The binder covers a stretch of its target where an exposed strand edge runs beside a helix, with loops at either end. The target is a DUF1694 domain-containing protein from Lactiplantibacillus, and the binder is a 70-residue minibinder. All structures and binding outcomes here are computed, not measured.

Target sequence: MQGKRPDLDQRIQNAVFGLPLVRPDEQHRCLGTFYERIELRISFAEALKYNCSGVLQRLLKENSKYQLLINGQLDMDIMGQYIQSAKQNGVLFAIRNSQYYRADSNSAAVILCADHALNRDTVDVLERYPQLNKDV

Starting binder: QTTADEIIELLLKYAEESENESMKQFLKKIAQILRRFKINPPGKKMAYFEIDEGEDDEDEDDFTVYIRVN

At the start, the binder's second strand pairs with the target's strand edge: binder F63, V65 and I67 form backbone hydrogen bonds with target N97, I95 and F93, respectively. The binder's second helix lies against the target helix, where binder R36 forms a salt bridge with target D77. Every mutation is in the binder, and each candidate is built on and compared with the running best, initially this design.

What happens with Y48L, which replaces a first-strand tyrosine resting against target L92?

Prediction: The mutation is predicted to impair binding, so Y48 stays. Leucine still reaches target L92, but the binder shifts position. The broad ring may support this contact better than a smaller aliphatic group.

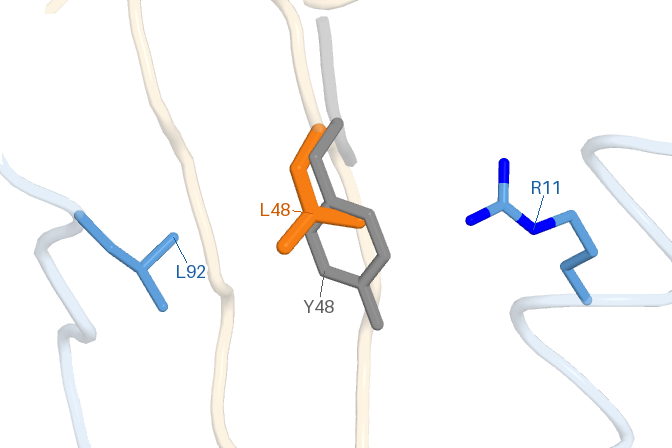
Y48L near target R11 and L92, with the old binder laid onto the new pose, the old side chain gray, the new one orange and target residues blue. Here and below, any dashes link polar atoms that lie close in one sampled model; only those that persist from model to model count as bonds in the text.

How does Y48I fare, putting isoleucine in place of that same tyrosine against target L92?

Prediction: Predicted affinity decreases, and the tyrosine is kept. Isoleucine makes no lasting target contact, and as the binder moves, its R68 leaves target G90 and V91. Both replacements suggest that the ring's reach or shape matters beyond simple hydrophobicity.

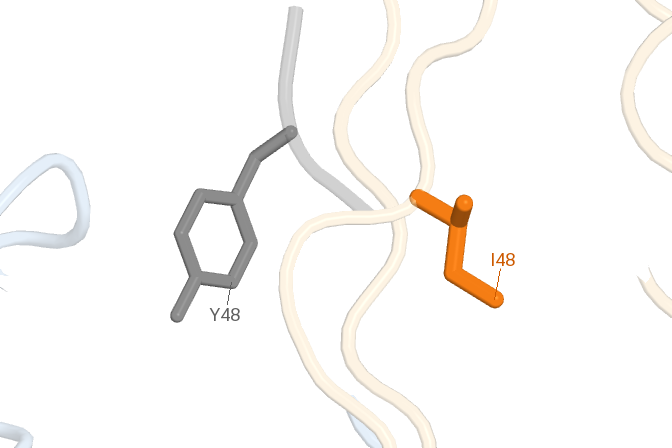
Y48I, with the old binder laid onto the new pose and no target residue close enough to draw.

In the second helix, binder I33 touches target M76 and M79. What does I33L do?

Prediction: The swap is predicted to be harmless but brings no gain, and it is not kept. In a shifted pose, leucine retains target M79 and trades M76 for I83. This hydrophobic patch seems to accept either shape.

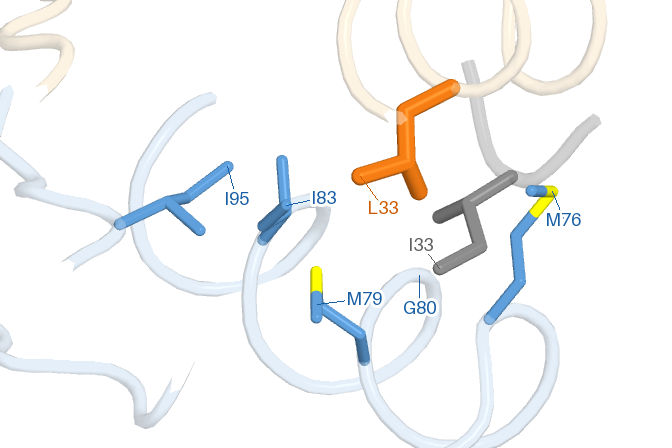
I33L among target M76, M79, G80, I83 and I95.

What follows from combining F37T, N40Q, F63Q and T64Y? Binder F37 lies against target D77, G80 and Q84, while loop residue N40 has no stable partner on the target. On the binder's strand, F63 pairs with target N97 and T64 hydrogen-bonds to target R96.

Prediction: The combination is predicted to be very harmful and is dropped. No reliable bound arrangement emerges. Removing aromatic rings may cost packing, but no single mutation can be blamed.

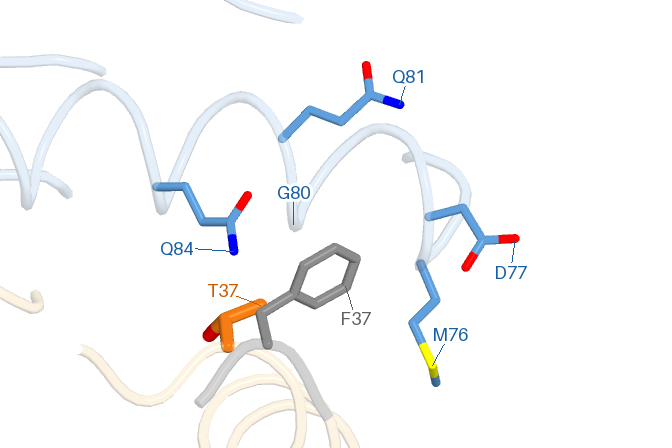
F37T laid onto the earlier design's pose, near target M76, D77, G80, Q81 and Q84.

What about I39V, D62H, I67D and R68S together? Binder I39 ends the second helix against target I83 and K87, and loop residue D62 hydrogen-bonds to target S98. Along the binder's strand, I67 pairs with target F93 and R68 covers target G90, V91 and L92.

Prediction: Predicted affinity decreases sharply, leaving the running best unchanged. The binder's placement becomes uncertain. A charged aspartate beside target F93 is a plausible cost, though the other mutations may contribute.

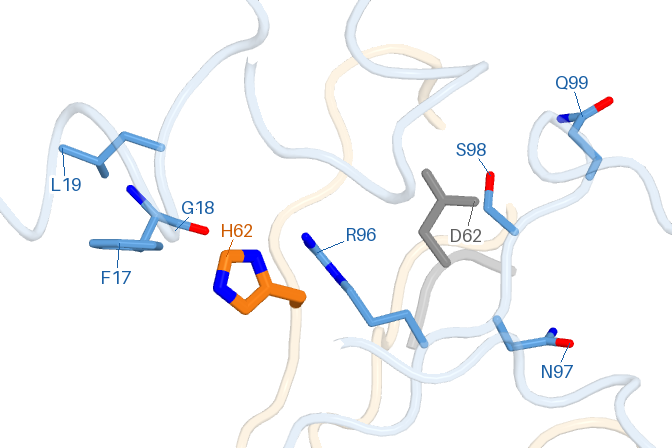
D62H laid onto the earlier design's pose, with target residues including R96, N97, S98 and Q99.

How does the binder respond to F37N, P41A, Y66E and I67V? Its F37 meets the target helix, and loop residue P41 grazes target K87. Its strand residue Y66 covers target L92 and A94, while I67 pairs with target F93.

Prediction: This candidate is predicted to impair binding and is set aside. Binder N37 touches target G80 and I83, A41 has no steady contact, and E66 forms a salt bridge with target R96. Binder V67 now pairs with target I95, suggesting a slipped strand alignment that the new salt bridge does not make up for.

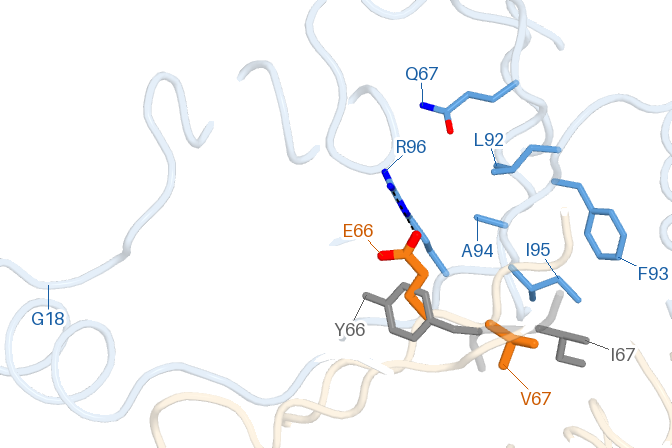
Y66E and I67V beside target residues including L92, F93, A94, I95 and R96.

Where do I30Y, D52Q, I67T and V69P lead? Binder I30 reaches from the helix to target I95, and first-strand D52 has no steady contact. Binder I67 pairs with target F93, and V69, just past the strand, touches target K87.

Prediction: Together they are predicted to be harmful, and none is kept. Binder Y30 spreads over target I83, F93 and I95, Q52 skims target A15 to F17, T67 adds a hydrogen bond to the target F93 backbone, and P69 meets target L92. Binder Y48 and Y66 both lose L92, so the new contacts may come at the expense of better ones.

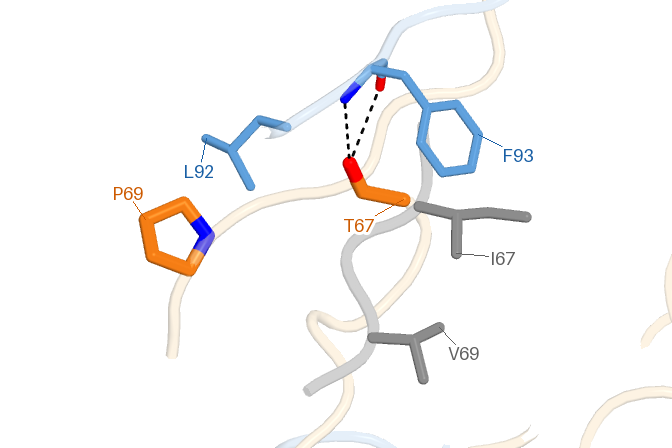
I67T and V69P near target L92 and F93, with the old binder laid onto the new pose.

Binder F26, in the second helix, leans on target I95 and N97. What is the effect of F26I?

Prediction: Predicted affinity increases, and this candidate becomes the running best. Isoleucine touches target G72 and N97. As the binder resettles, its K29 gains target M79 and its I33 gains target G80 and I83, although its F37 loses G80. The smaller side chain probably lets the helix sit more snugly.

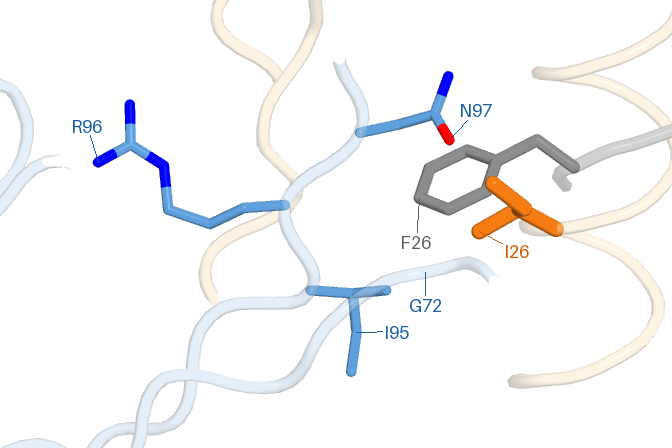
F26I beside target G72, I95, R96 and N97.

What does V69Q do to the binder's tail, where valine touches target K87?

Prediction: It is predicted to impair binding, so valine stays. Glutamine finds no steady partner, and in the shifted pose binder F37 loses target I83, Q84 and K87. A nonpolar side chain may better suit the hydrocarbon stem of that lysine.

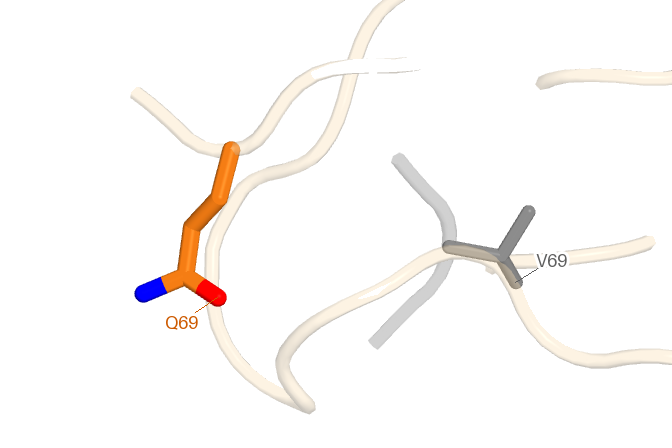
V69Q, with the old binder laid onto the new pose and no target residue close enough to draw.

What comes of F37Q, T64V, Y66D and R68A? In the running best, binder F37 touches target I83, Q84 and K87. On the binder's strand, T64 hydrogen-bonds to target R96, Y66 contacts target F17, L92 and A94, and R68 spans target G90 to L92.

Prediction: The set is predicted to impair binding severely and is discarded. There is no dependable pose to inspect. Trimming several side chains at once may strip too much packing from the helix and strand.

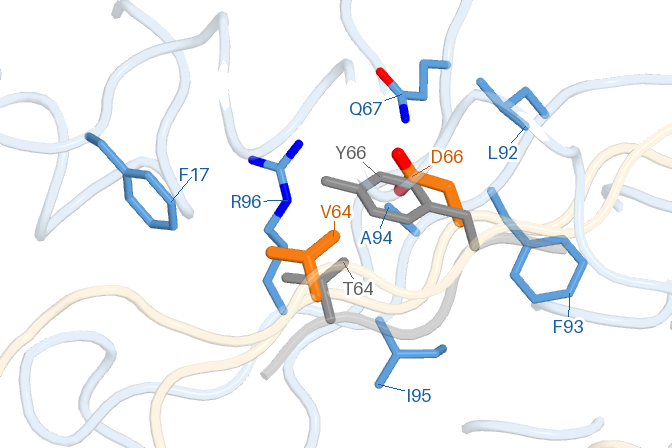
Y66D and T64V with target residues including F17, L92, A94 and R96.

How does I67V behave alone, at the strand position that pairs with and rests against target F93?

Prediction: Predicted affinity is about unchanged, and isoleucine is retained. Valine preserves both the backbone pairing and the contact with target F93. The strand slippage seen earlier therefore seems not to follow from this mutation alone.

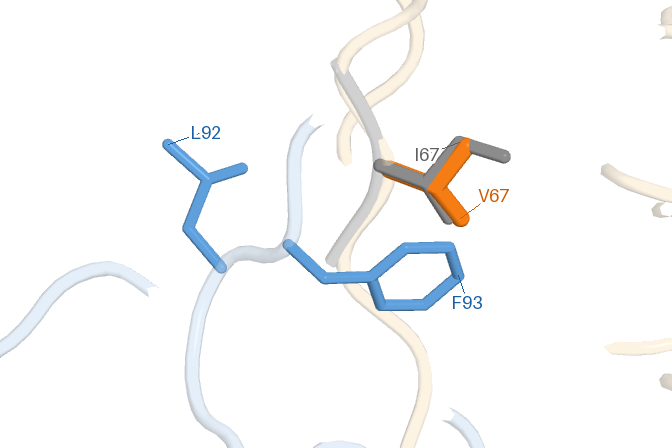
I67V next to target L92 and F93.

What if K29L, Y48I, I51R and F63I are combined? From the helix, binder K29 hydrogen-bonds to the backbone of target G72 and L74 and lies along M76 and M79. On the binder's strands, Y48 touches target L92, I51 has no regular contact, and F63 pairs with and rests on target N97.

Prediction: Predicted affinity decreases greatly, and the running best stands. The binder has no well-defined placement. Y48I was already unfavorable alone, and leucine cannot make the lysine's side-chain hydrogen bonds, so several costs may add up.

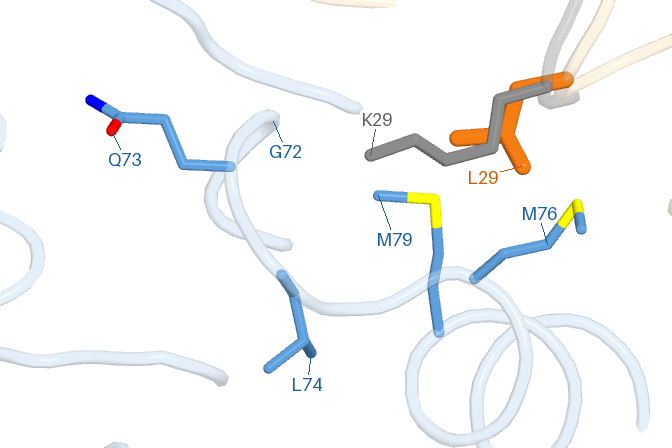
K29L laid onto the earlier design's pose, near target G72, Q73, L74, M76 and M79.

And K29I by itself, replacing the lysine that bonds to target G72 and L74?

Prediction: This mutation is predicted to be very harmful and is not kept. Isoleucine touches only target M76, and the pose moves. Lysine appears to do double duty, laying its hydrocarbon stem along the methionines while its amino group reaches backbone carbonyls.

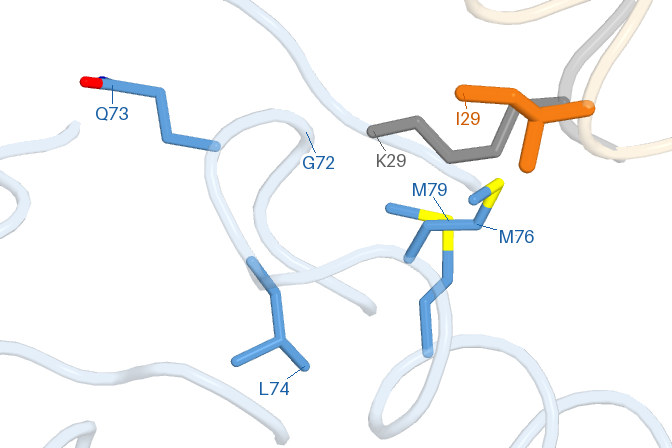
K29I with target G72, Q73, L74, M76 and M79.

Binder F63 meets target N97 through both backbone pairing and packing. What happens with F63N?

Prediction: It is predicted to impair binding strongly, so phenylalanine stays. No trustworthy pose remains, as with the combinations that put glutamine or isoleucine here. Asparagine offers the same backbone groups, so the ring probably helps hold the strand in position for pairing.

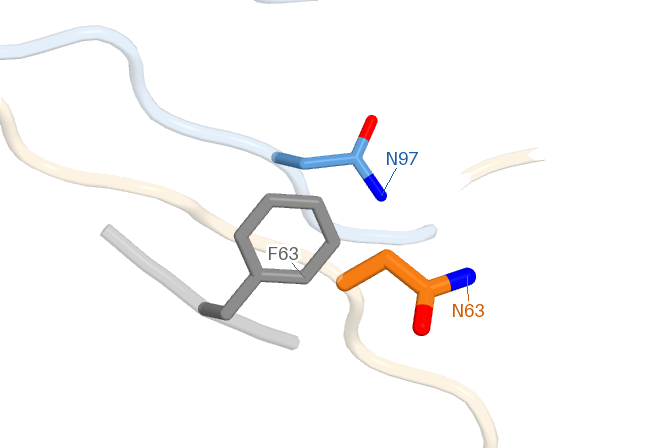
F63N laid onto the earlier design's pose, beside target N97.

What is the result of V69L, another replacement for the valine against target K87?

Prediction: Leucine is predicted to be helpful, and it joins F26I in the running best. It keeps target K87 and also reaches F93. Given the glutamine result, extra length seems useful here when it is nonpolar.

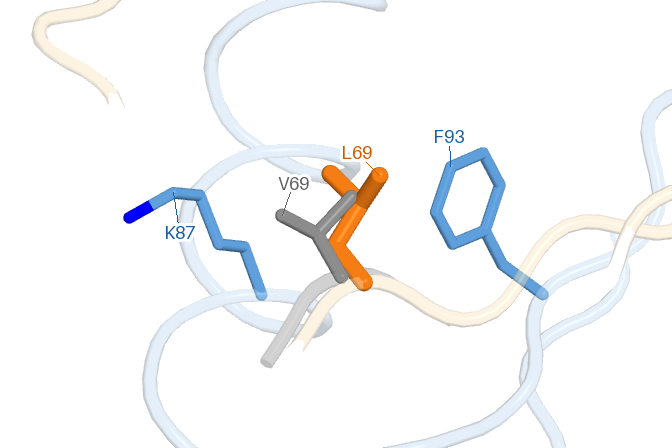
V69L with target K87 and F93.

Binder R35 sits in the second helix without a lasting target contact. What does R35K change?

Prediction: The exchange is predicted to be harmless, with no advantage, and is not carried forward. Lysine likewise makes no steady contact. Keeping the same charge outside the interface presumably changes little that the target encounters.

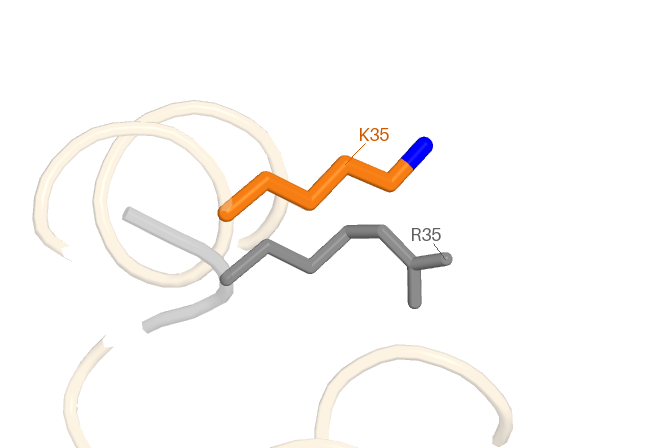
R35K, with no target residue close enough to draw.

How do T2L, K45D, D59Y and R68K fare together? In the binder's loops, T2 and K45 have no steady target contacts, and D59 only brushes target Q99 and Y100. Its strand residue R68 covers target G90, V91 and L92.

Prediction: The combination is predicted to improve binding, and all four mutations enter the running best. Binder Y59 nestles against target L21 and Y100 and hydrogen-bonds to H28. Binder K68 keeps only target L92, while L2 and D45 stay out of the interface. Tyrosine, offering both a ring and a hydroxyl, is a plausible contributor, but no candidate isolates it.

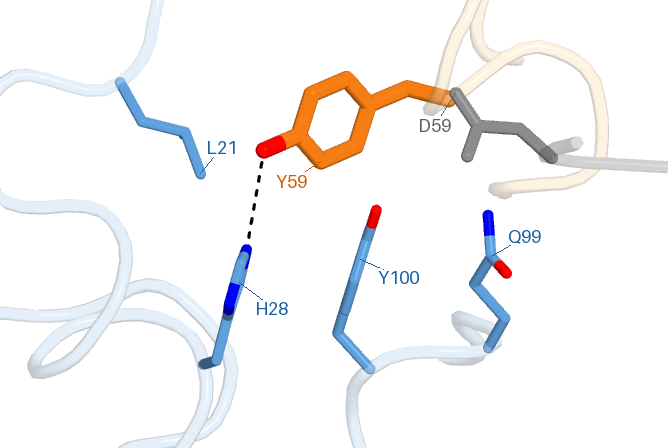
D59Y among target L21, H28, Q99 and Y100.

Binder F37 now rests against G80 and Q84 on the target helix. What does F37N do alone?

Prediction: Predicted affinity stays about level, and phenylalanine is retained. Asparagine only grazes target G80 and Q84. The ring's contacts apparently contribute little in this design, a reminder that touching the target does not make a residue essential.

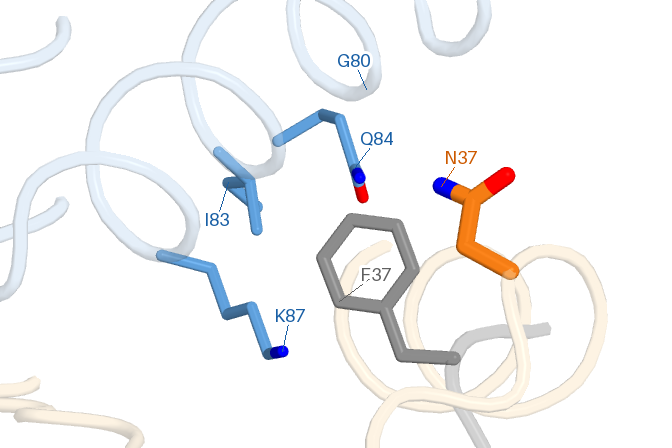
F37N near target G80, I83, Q84 and K87.

The best design overall carries T2L, F26I, K45D, D59Y, R68K and V69L. It is predicted to bind far better than the starting design, and its interface is modelled with confidence.

Final binder: QLTADEIIELLLKYAEESENESMKQILKKIAQILRRFKINPPGKDMAYFEIDEGEDDEYEDDFTVYIKLN

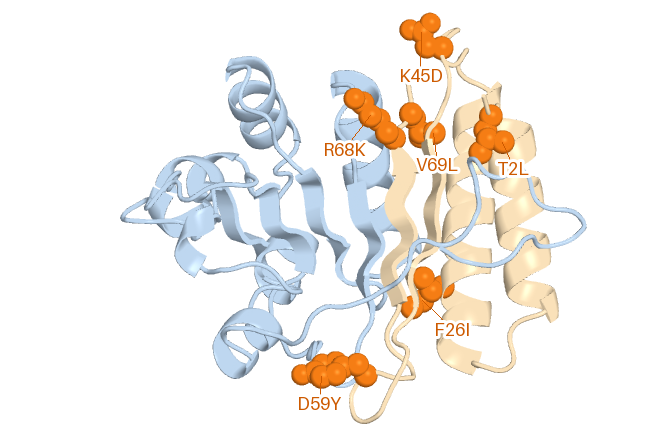
The whole final complex, with the target pale blue, the binder pale orange and side chains that differ from the start as orange spheres.

The predictions favor a binder that pairs a strand with the target's strand edge and seats a helix beside it. Binder positions 63, 65 and 67 supply the backbone bonds to target N97, I95 and F93. Phenylalanine is favored at 63, while isoleucine or valine serves at 67. Binder Y48 and Y66 cover target L92, and tyrosine is preferred to leucine or isoleucine at 48.

On the binder's helix, the clearest preference is for lysine at 29, reaching the backbone of target G72 and L74. Isoleucine is favored over phenylalanine at 26, position 33 accepts isoleucine or leucine against target M79, and 37 tolerates asparagine in the final design. At the edges, the predictions favor leucine at binder 69 against target K87 and F93 and, less certainly, tyrosine at binder 59 against target L21, H28 and Y100.

The changes to avoid, by these predictions, are aliphatic replacements for binder K29 or Y48, loss of the ring at 63, glutamine at 69, and combinations that put polar or charged groups in place of the pairing strand's hydrophobic side chains.